# Side-chain changes in a minibinder against a histidine phosphatase family protein

The target, a histidine phosphatase family protein: MKTLLILRHAKSSWKFLDRSDHDRPLNRRGKRDAPKMGRLLKEKELVPDLVISSTAIRAKDTASAVAKHSGYKGKNTKFESLYAAEPAAYITVLRDLADTYQQVLIVGHNPGVEELIETLTGEIHIIPTCTLAHIEFDIEKWSAILGQRTVRGRLIEILRPDDSE

The starting binder, 63 residues long: MNRYVRIGKKMIRIGGRYYSEDDFARVLRELHRLGYEDLAWLLYEKMKELFPERAYRVVRRFQ

This is the structural model for those sequences.
């Protein structure tokens, strides 16, 4: 059993107009929502054992806030290949994960996150900022994701930051 | 990217159609209004290259 948590980064700022897209930071709402998502993961016992993001500042900072407030104790791993990536880049990263990881959080970008969810589950969902898809795979190795016929994930739930009670 | 000047305005040709800076500004505002912030930012970056003064004027209101 492998669990994948796919999170679209939290809302970004329009205040720093001379920065590149890669370096665009979270806005005030994004800085509020990312900790909420972290607390929600803790409450639902969905604390990851690995946290991954793209190198984009908004994804990195979303991952940092979520990790901190979920109780995750590790360092976050970043991949430049996940910046504005298509599903293939996410799948490459996932298939190469050590099989000791059972519950992995990836923080990424649209439209790639929406397309990845469709690719993995066959379901089409609109994913707003700071919205998480909880997917489970009946597999023992990460390399089995889409490696052979019919290995699809099961979408368990879509979580929003305001779902916290 | 080809540019054409018509009646004092720059026009950009995409896929056989011509688009003005007014067209880009309208799409940028709509993407932002609908919450497509990542696409809005990518369009802003393209507009900044093509129509920098207009690009800044439009997004100033997003703040």
């Amino acid at each position: 059993m492998k669990t994948l948590l796919i999170l679209r980064h939290a809302k970004s700022s329009w205040k720093f107009l001379d920065r590149s897209d890669h370096d665009r930071p979270l806005n005030r709402r994004g800085k509020r929502d990312a900790p909420k998502m972290g607390r929600l993961l803790k409450e639902k016992e969905l604390v990851p054992d690995l946290v991954i993001s793209s190198t984009a500042i908004r994804a990195k900072d979303t991952a940092s806030a979520v990790a901190k407030h979920s109780g995750y104790k590790g360092k976050n791993t970043k991949f430049e290949s996940l910046y504005a990536a298509e599903p293939a880049a996410y799948i490459t990263v996932l298939r190469d994960l050590a099989d000791t990881y059972q519950q992995v959080l990836i923080v990424g970008h649209n439209p790639g996150v929406e397309e990845l969810i469709e690719t993995l589950t066959g379901e089409i969902h609109i994913i707003p900022t700071c919205t998480l898809a909880h997917i489970e795979f009946d597999i023992e190795k990460w390399s089995a994701i889409l490696g052979q016929r019919t290995v699809r994930g099961r979408l368990i739930e879509i979580l929003r930051p305001d779902d916290s009670e | 990217m080809n540019r054409y000047v018509r009646i004092g305005k720059k026009m950009i040709r995409i896929g056989g159609r011509y688009y003005s800076e007014d067209d880009f500004a309208r799409v940028l505002r709509e993407l932002h209004r609908l919450g497509y912030e990542d696409l809005a930012w990518l369009l802003y970056e393209k507009m900044k290259e093509l129509f920098p003064e207009r690009a800044y004027r439009v997004v100033r209101r997003f703040q």

The site on the target combined a loop carrying the hydrophobic Trp14 and Leu17 with a basic pocket around Arg8, His9, Arg24 and Arg58. The binder's third helix addressed both, laying Trp41 against the loop and pointing Asp38 into the pocket. All structures shown, and all gains, losses and neutral effects, were computational estimates rather than measurements.

Each mutant was made from the baseline, the best binder up to that point, and compared with it.

## 1. Position 41

The first mutant had asparagine in place of Trp41, which had packed against target Trp14, Leu17, Asp21 and Arg24. Computed binding went down, and no reliable placement emerged. A small amide probably could not fill the space the indole ring had occupied.

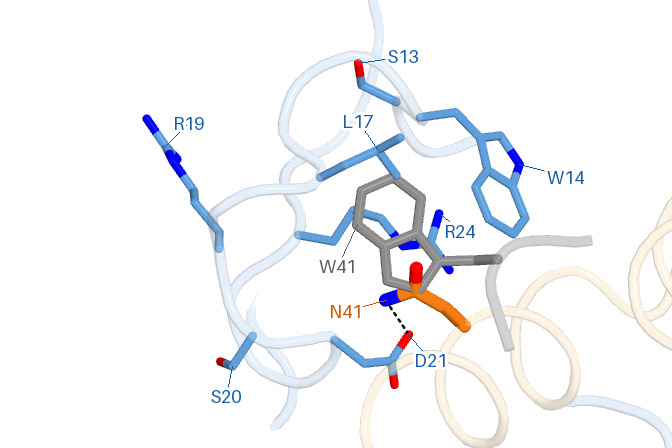
Asparagine (orange) in place of Trp41 (gray), with target residues including Trp14, Leu17, Asp21 and Arg24 in blue. Here and below, any dashes link polar atoms that lie close in one sampled model; only those that persist from model to model count as bonds in the text.

## 2. Positions 32, 38, 41 and 62

Leucines stood in place of His32 and Phe62, and tyrosines in place of Asp38 and Trp41. Asp38 had bonded to target His9, Arg24 and Arg58; the others had touched target Trp14, His32 only faintly. This was a poorer predicted binder, with an uncertain pose. Losing the pocket's carboxylate was a plausible cause, though not an isolated one.

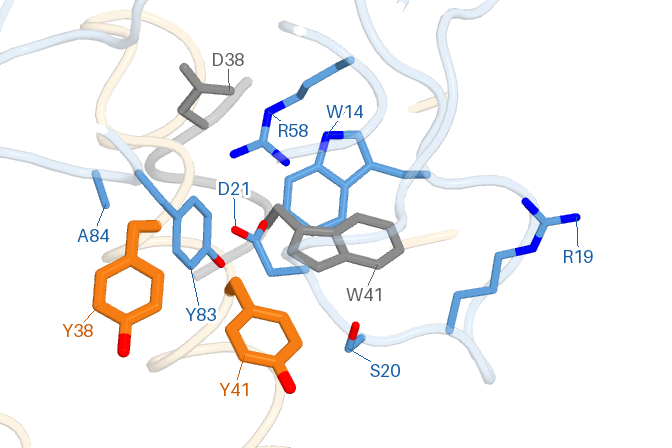
Tyrosines in place of Trp41 and Asp38, near target Trp14, Asp21, Arg58 and Tyr83.

## 3. Position 41

Here the only change was tyrosine in place of Trp41, the ring lying against the target's Trp14 loop. Computed binding went up, and this mutant became the baseline.

Tyr41 still packed against target Trp14, Asp21 and Arg24, gave up Leu17, and hydrogen-bonded to the backbone of Phe16 and Arg19. Binder Gly35 gained a backbone hydrogen bond to target Arg8, and binder Leu42 met target Asp21. A ring tipped with a hydroxyl apparently suited a loop offering both packing surface and backbone partners. The second mutant's loss therefore seemed to come from its other changes.

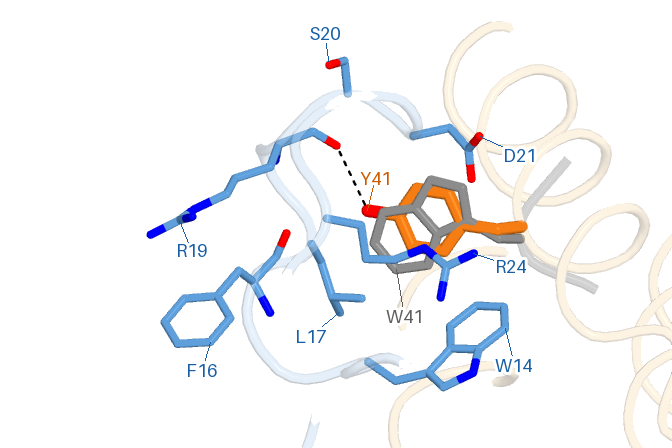
Tyrosine in place of Trp41, among target Trp14, Phe16, Arg19, Asp21 and Arg24.

## 4. Positions 21 and 32

The binder's second helix received lysine in place of Glu21, which had no lasting target contact, and tyrosine in place of His32, which rested on target Trp14. The pair was computed to be favorable and was carried forward. Tyr32 kept that contact, and Lys21 made none. The larger ring may have covered the tryptophan better, but the charge reversal could also have contributed.

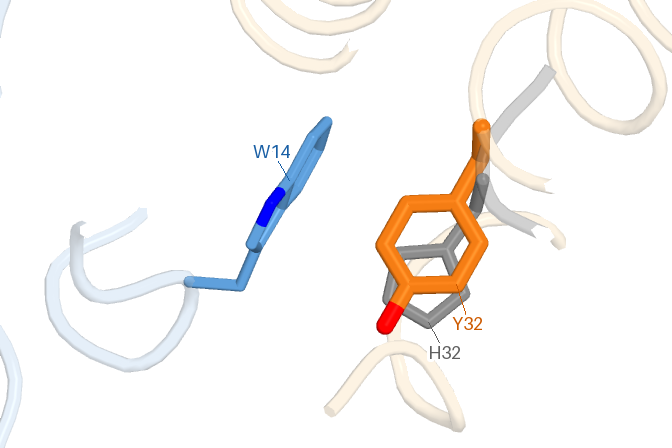
Tyrosine in place of His32, beside target Trp14.

## 5. Positions 38 and 59

This mutant carried asparagine in place of Asp38 and isoleucine in place of Val59. Asp38 had bonded to target His9, Arg24 and Arg58, close to the like-charged Asp21; Val59 had touched target Trp14 and Leu17. Computed binding fell sharply, leaving no dependable pose. A neutral amide cannot form salt bridges, which likely mattered, although isoleucine might also have crowded the loop.

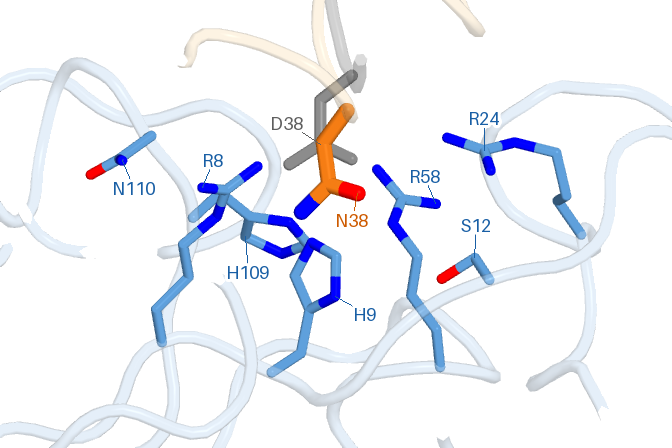
Asparagine in place of Asp38, overlaid on the earlier pose with target Arg8, His9, Arg24 and Arg58.

## 6. Position 16

Serine was put in place of Gly16, a binder loop residue without a steady target partner. Computed binding was essentially unchanged, so the baseline stood. Ser16 also found no partner. Elsewhere, binder Tyr4 gained packing and a hydrogen bond with target Glu115, while binder Glu37 lost its hydrogen bond to target Trp14, perhaps an even trade.

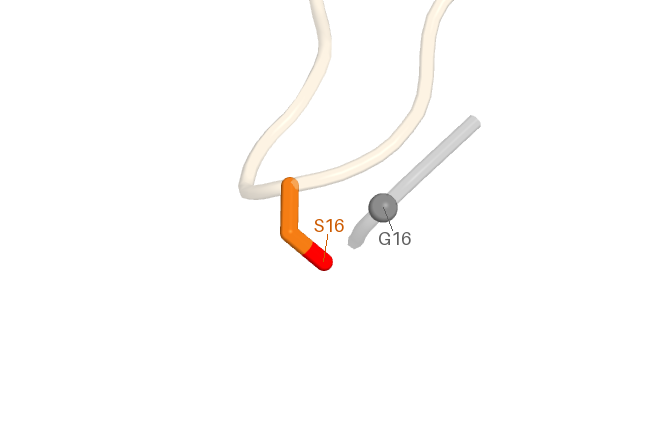
Serine in place of Gly16, with the old binder overlaid on the new pose and no target residue nearby.

## 7. Positions 3, 6, 32 and 44

The changes were isoleucine in place of Arg3, glutamate in place of Arg6, lysine in place of Tyr32 and phenylalanine in place of Tyr44. Arg3 had paired with target Glu86, Tyr32 had touched target Trp14, and Tyr44 had held target Leu17 by packing and a backbone hydrogen bond. Arg6 had no regular partner.

The result was a far poorer predicted binder. Ile3 only grazed target Pro111, Lys32 scarcely reached target Trp14, and Phe44 packed without the hydrogen bond. Binder Glu37 also lost its bond to target Trp14. Several losses probably added up.

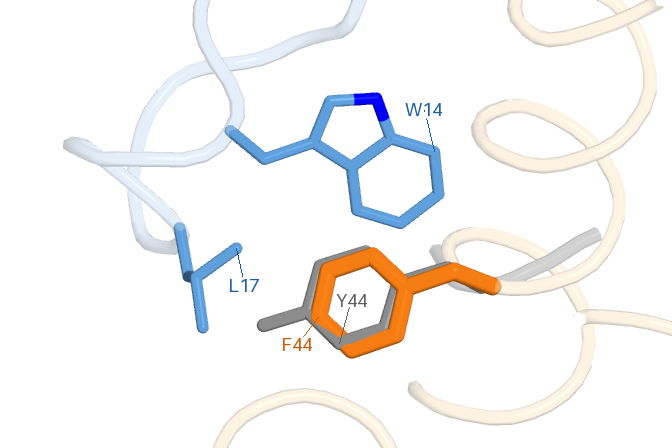
Phenylalanine in place of Tyr44, beside target Trp14 and Leu17.

## 8. Positions 36, 37, 41 and 42

Histidine went in place of Tyr36, glutamines in place of Glu37 and Tyr41, and isoleucine in place of Leu42. Tyr36 had brushed target Glu114, Glu37 had bonded to target Lys11 and Trp14, Tyr41 had gripped the loop, and Leu42 had touched target Asp21. The set was computed to be strongly unfavorable, and the binder could not be placed reliably. Removing a ring and a salt bridge together offered a likely explanation.

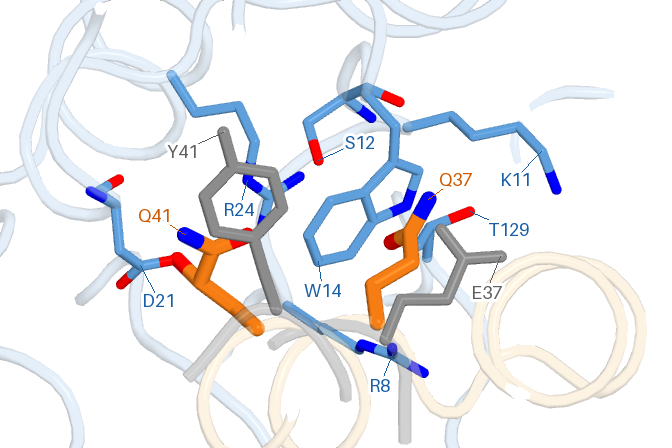
Glutamines in place of Tyr41 and Glu37, near target Lys11, Trp14, Asp21 and Arg24.

## 9. Positions 4 and 6

The first helix took histidine in place of Tyr4, which lay against target Pro111, and tyrosine in place of Arg6, which had no stable contact. Predicted binding stayed about level, and neither change was kept. Neither new residue engaged the target, suggesting that Tyr4's packing was worth little.

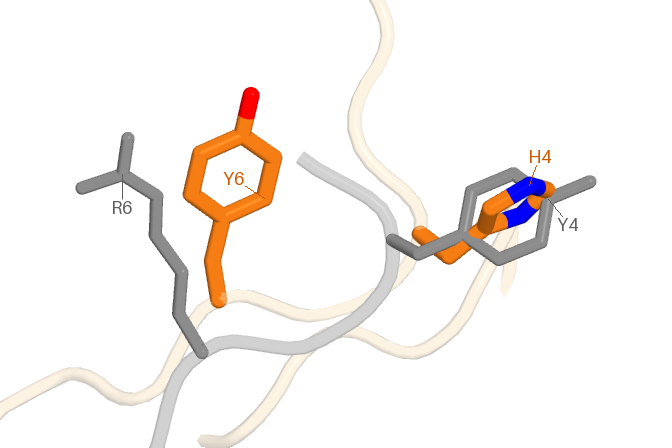
Histidine in place of Tyr4 and tyrosine in place of Arg6, with the old binder overlaid on the new pose and no target residue nearby.

## 10. Positions 3 and 40

This mutant had glutamate in place of Arg3, the partner of target Glu86, and threonine in place of Ala40, which sat against target Trp14. Computed binding went down. Thr40 kept its contact, but Glu3 had none. Binder Gly35 and Glu37 lost their hydrogen bonds, while binder Tyr4 gained one to target Glu115. Repulsion between acids or crowding by threonine could have been responsible.

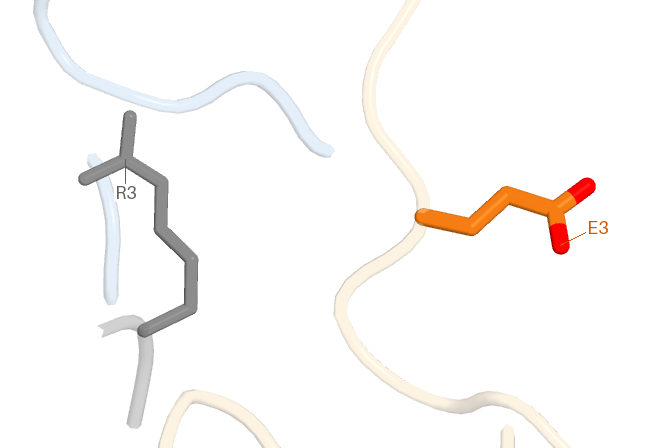
Glutamate in place of Arg3, with the old binder overlaid on the new pose and no target residue within range.

## 11. Positions 44 and 45

Valine stood in place of Tyr44 and asparagine in place of Glu45. The old residues had packed along the target loop, hydrogen-bonding to its backbone at Leu17 and Asp21, respectively. This was a much poorer predicted binder, with no well-defined pose. The shorter side chains probably fell short of the loop, and valine's could offer no hydrogen bond.

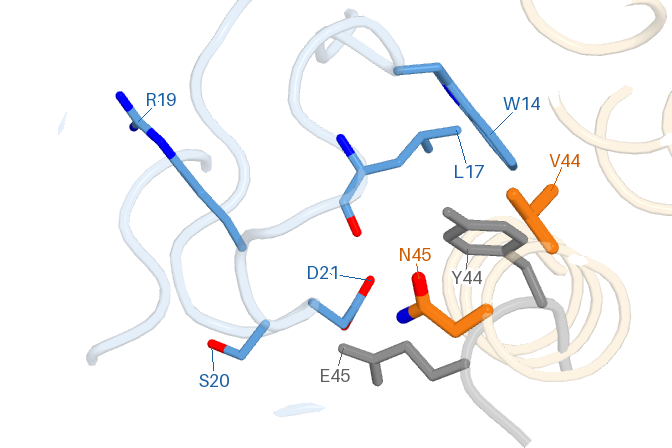
Valine in place of Tyr44 and asparagine in place of Glu45, near target Leu17, Ser20 and Asp21.

## 12. Positions 4 and 62

Glutamate was put in place of Tyr4, which touched target Pro111, and tyrosine in place of Phe62, which touched target Trp14. Computed binding dropped steeply, and the docking became uncertain. Since histidine had been tolerated at position 4, lost packing seemed a weaker explanation than a new negative charge near target Glu115 or a poorly accommodated hydroxyl at position 62.

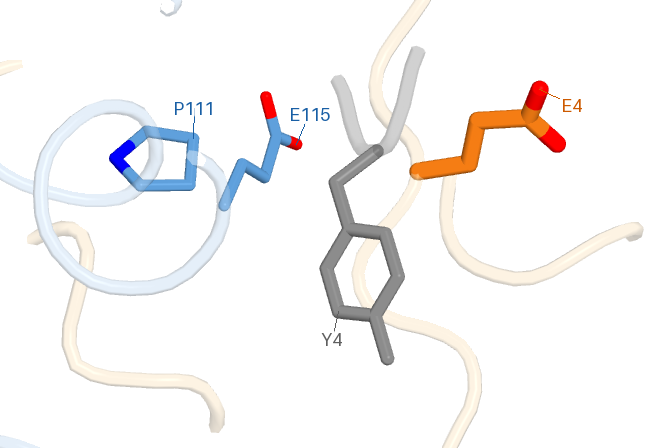
Glutamate in place of Tyr4, overlaid on the earlier pose with target Pro111 and Glu115.

## 13. Positions 35 and 63

The changes were glutamine in place of Gly35, whose backbone bonded to target Arg8, and tyrosine in place of Gln63, which skimmed target Lys11 through Trp14 and Asn27. They were computed to be unfavorable. Gln35 kept the backbone bond and Tyr63 packed against target Trp14, while binder Glu37 lost its bond to that tryptophan. The neutral sixth mutant had lost it too, so the contacts gave no clear explanation.

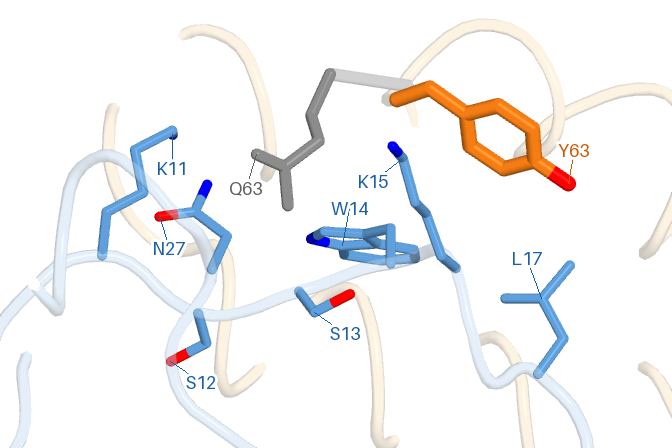
Tyrosine in place of Gln63, near target Lys11, Trp14, Lys15 and Asn27.

## 14. Positions 14, 24, 34 and 51

This mutant combined asparagine in place of Ile14, tyrosines in place of Phe24 and Phe51, and arginine in place of Leu34. None of these binder residues had steadily touched the target. It was a far better predicted binder and became the baseline.

The new residues made no steady contacts either. However, binder Val5 now met target Pro111, and binder Lys9 formed salt bridges with target Glu86 and Glu115, while binder Asp38 lost its bridge to target Arg24. The changes may have repositioned the first helix, but none could be credited individually.

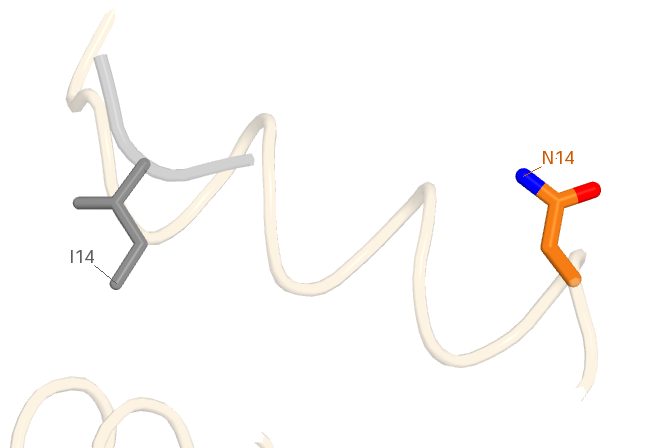
Asparagine in place of Ile14, with the old binder overlaid on the new pose and no target residue close by.

## 15. Positions 39 and 45

Glutamine went in place of Leu39, which lightly touched target Asn110 and Pro111, and aspartate in place of Glu45, which lay along target Ser20 and Asp21. Computed binding went down greatly.

Gln39 bonded to the backbone of target Asn110 and packed against Pro111, and binder Asp38 regained target Arg24, though near the like-charged Asp21. Asp45 kept its hydrogen bond but lost its packing. Binder Lys9 lost target Glu115, and binder Tyr36 lost target Pro111 and Glu114. These losses apparently outweighed the new bonds.

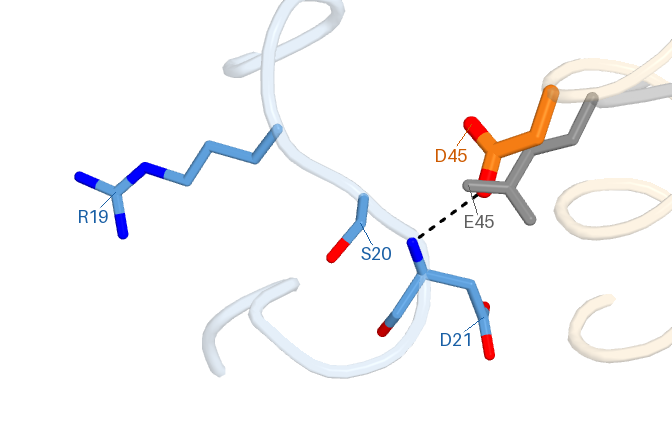
Aspartate in place of Glu45, beside target Arg19, Ser20 and Asp21.

## 16. Positions 35 and 41

Tyrosine stood in place of Gly35, the backbone partner of target Arg8, and glutamate in place of Tyr41, which packed and bonded along the target loop. The pair was computed to be highly unfavorable, with no trustworthy pose. Trading a ring for an acid beside target Asp21 was probably costly, though bulk at position 35 may have added to the loss.

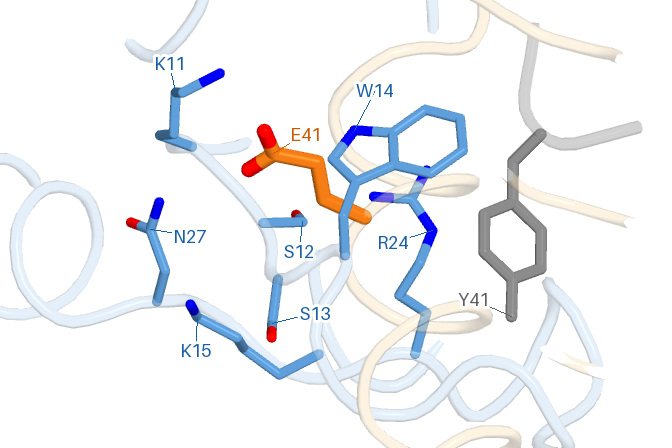
Glutamate in place of Tyr41, overlaid on the earlier pose with target Lys11, Trp14 and Arg24.

## The final design and what the predictions favored

Mutant 14 was the best overall, a far better predicted binder than the start. It carried Asn14, Lys21, Tyr24, Tyr32, Arg34, Tyr41 and Tyr51.

Its sequence: MNRYVRIGKKMIRNGGRYYSKDDYARVLRELYRRGYEDLAYLLYEKMKELYPERAYRVVRRFQ

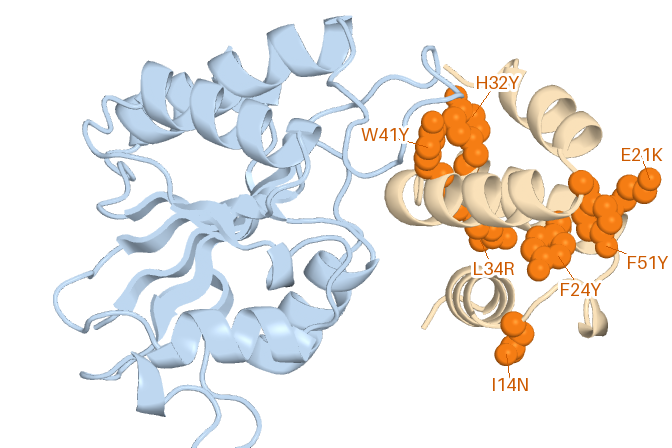
The final complex, with the target pale blue, the binder pale orange and side chains that differ from the start as orange spheres.

The predictions favored aromatic and nonpolar cover for target Trp14 and Leu17, supplied by binder Tyr32, Ala40, Tyr41, Tyr44, Tyr56, Val59 and Phe62. The clearest preference was for tyrosine at position 41, which both packed and bonded to the loop's backbone. Binder Tyr44, Glu45 and Lys48 reached that backbone too.

They also favored complementary charges, although this evidence came from combined changes: binder Asp38 against target Arg8 and Arg58, binder Glu37 against target Lys11, and binder Lys9 against target Glu86 and Glu115. Positions outside the interface mattered as well, apparently indirectly.

The predictions argued against nonaromatic polar residues at binder position 41 and, less directly, against neutralizing positions 37 or 38, shortening 44 or 45, or placing acids on the first helix opposite the target's glutamates.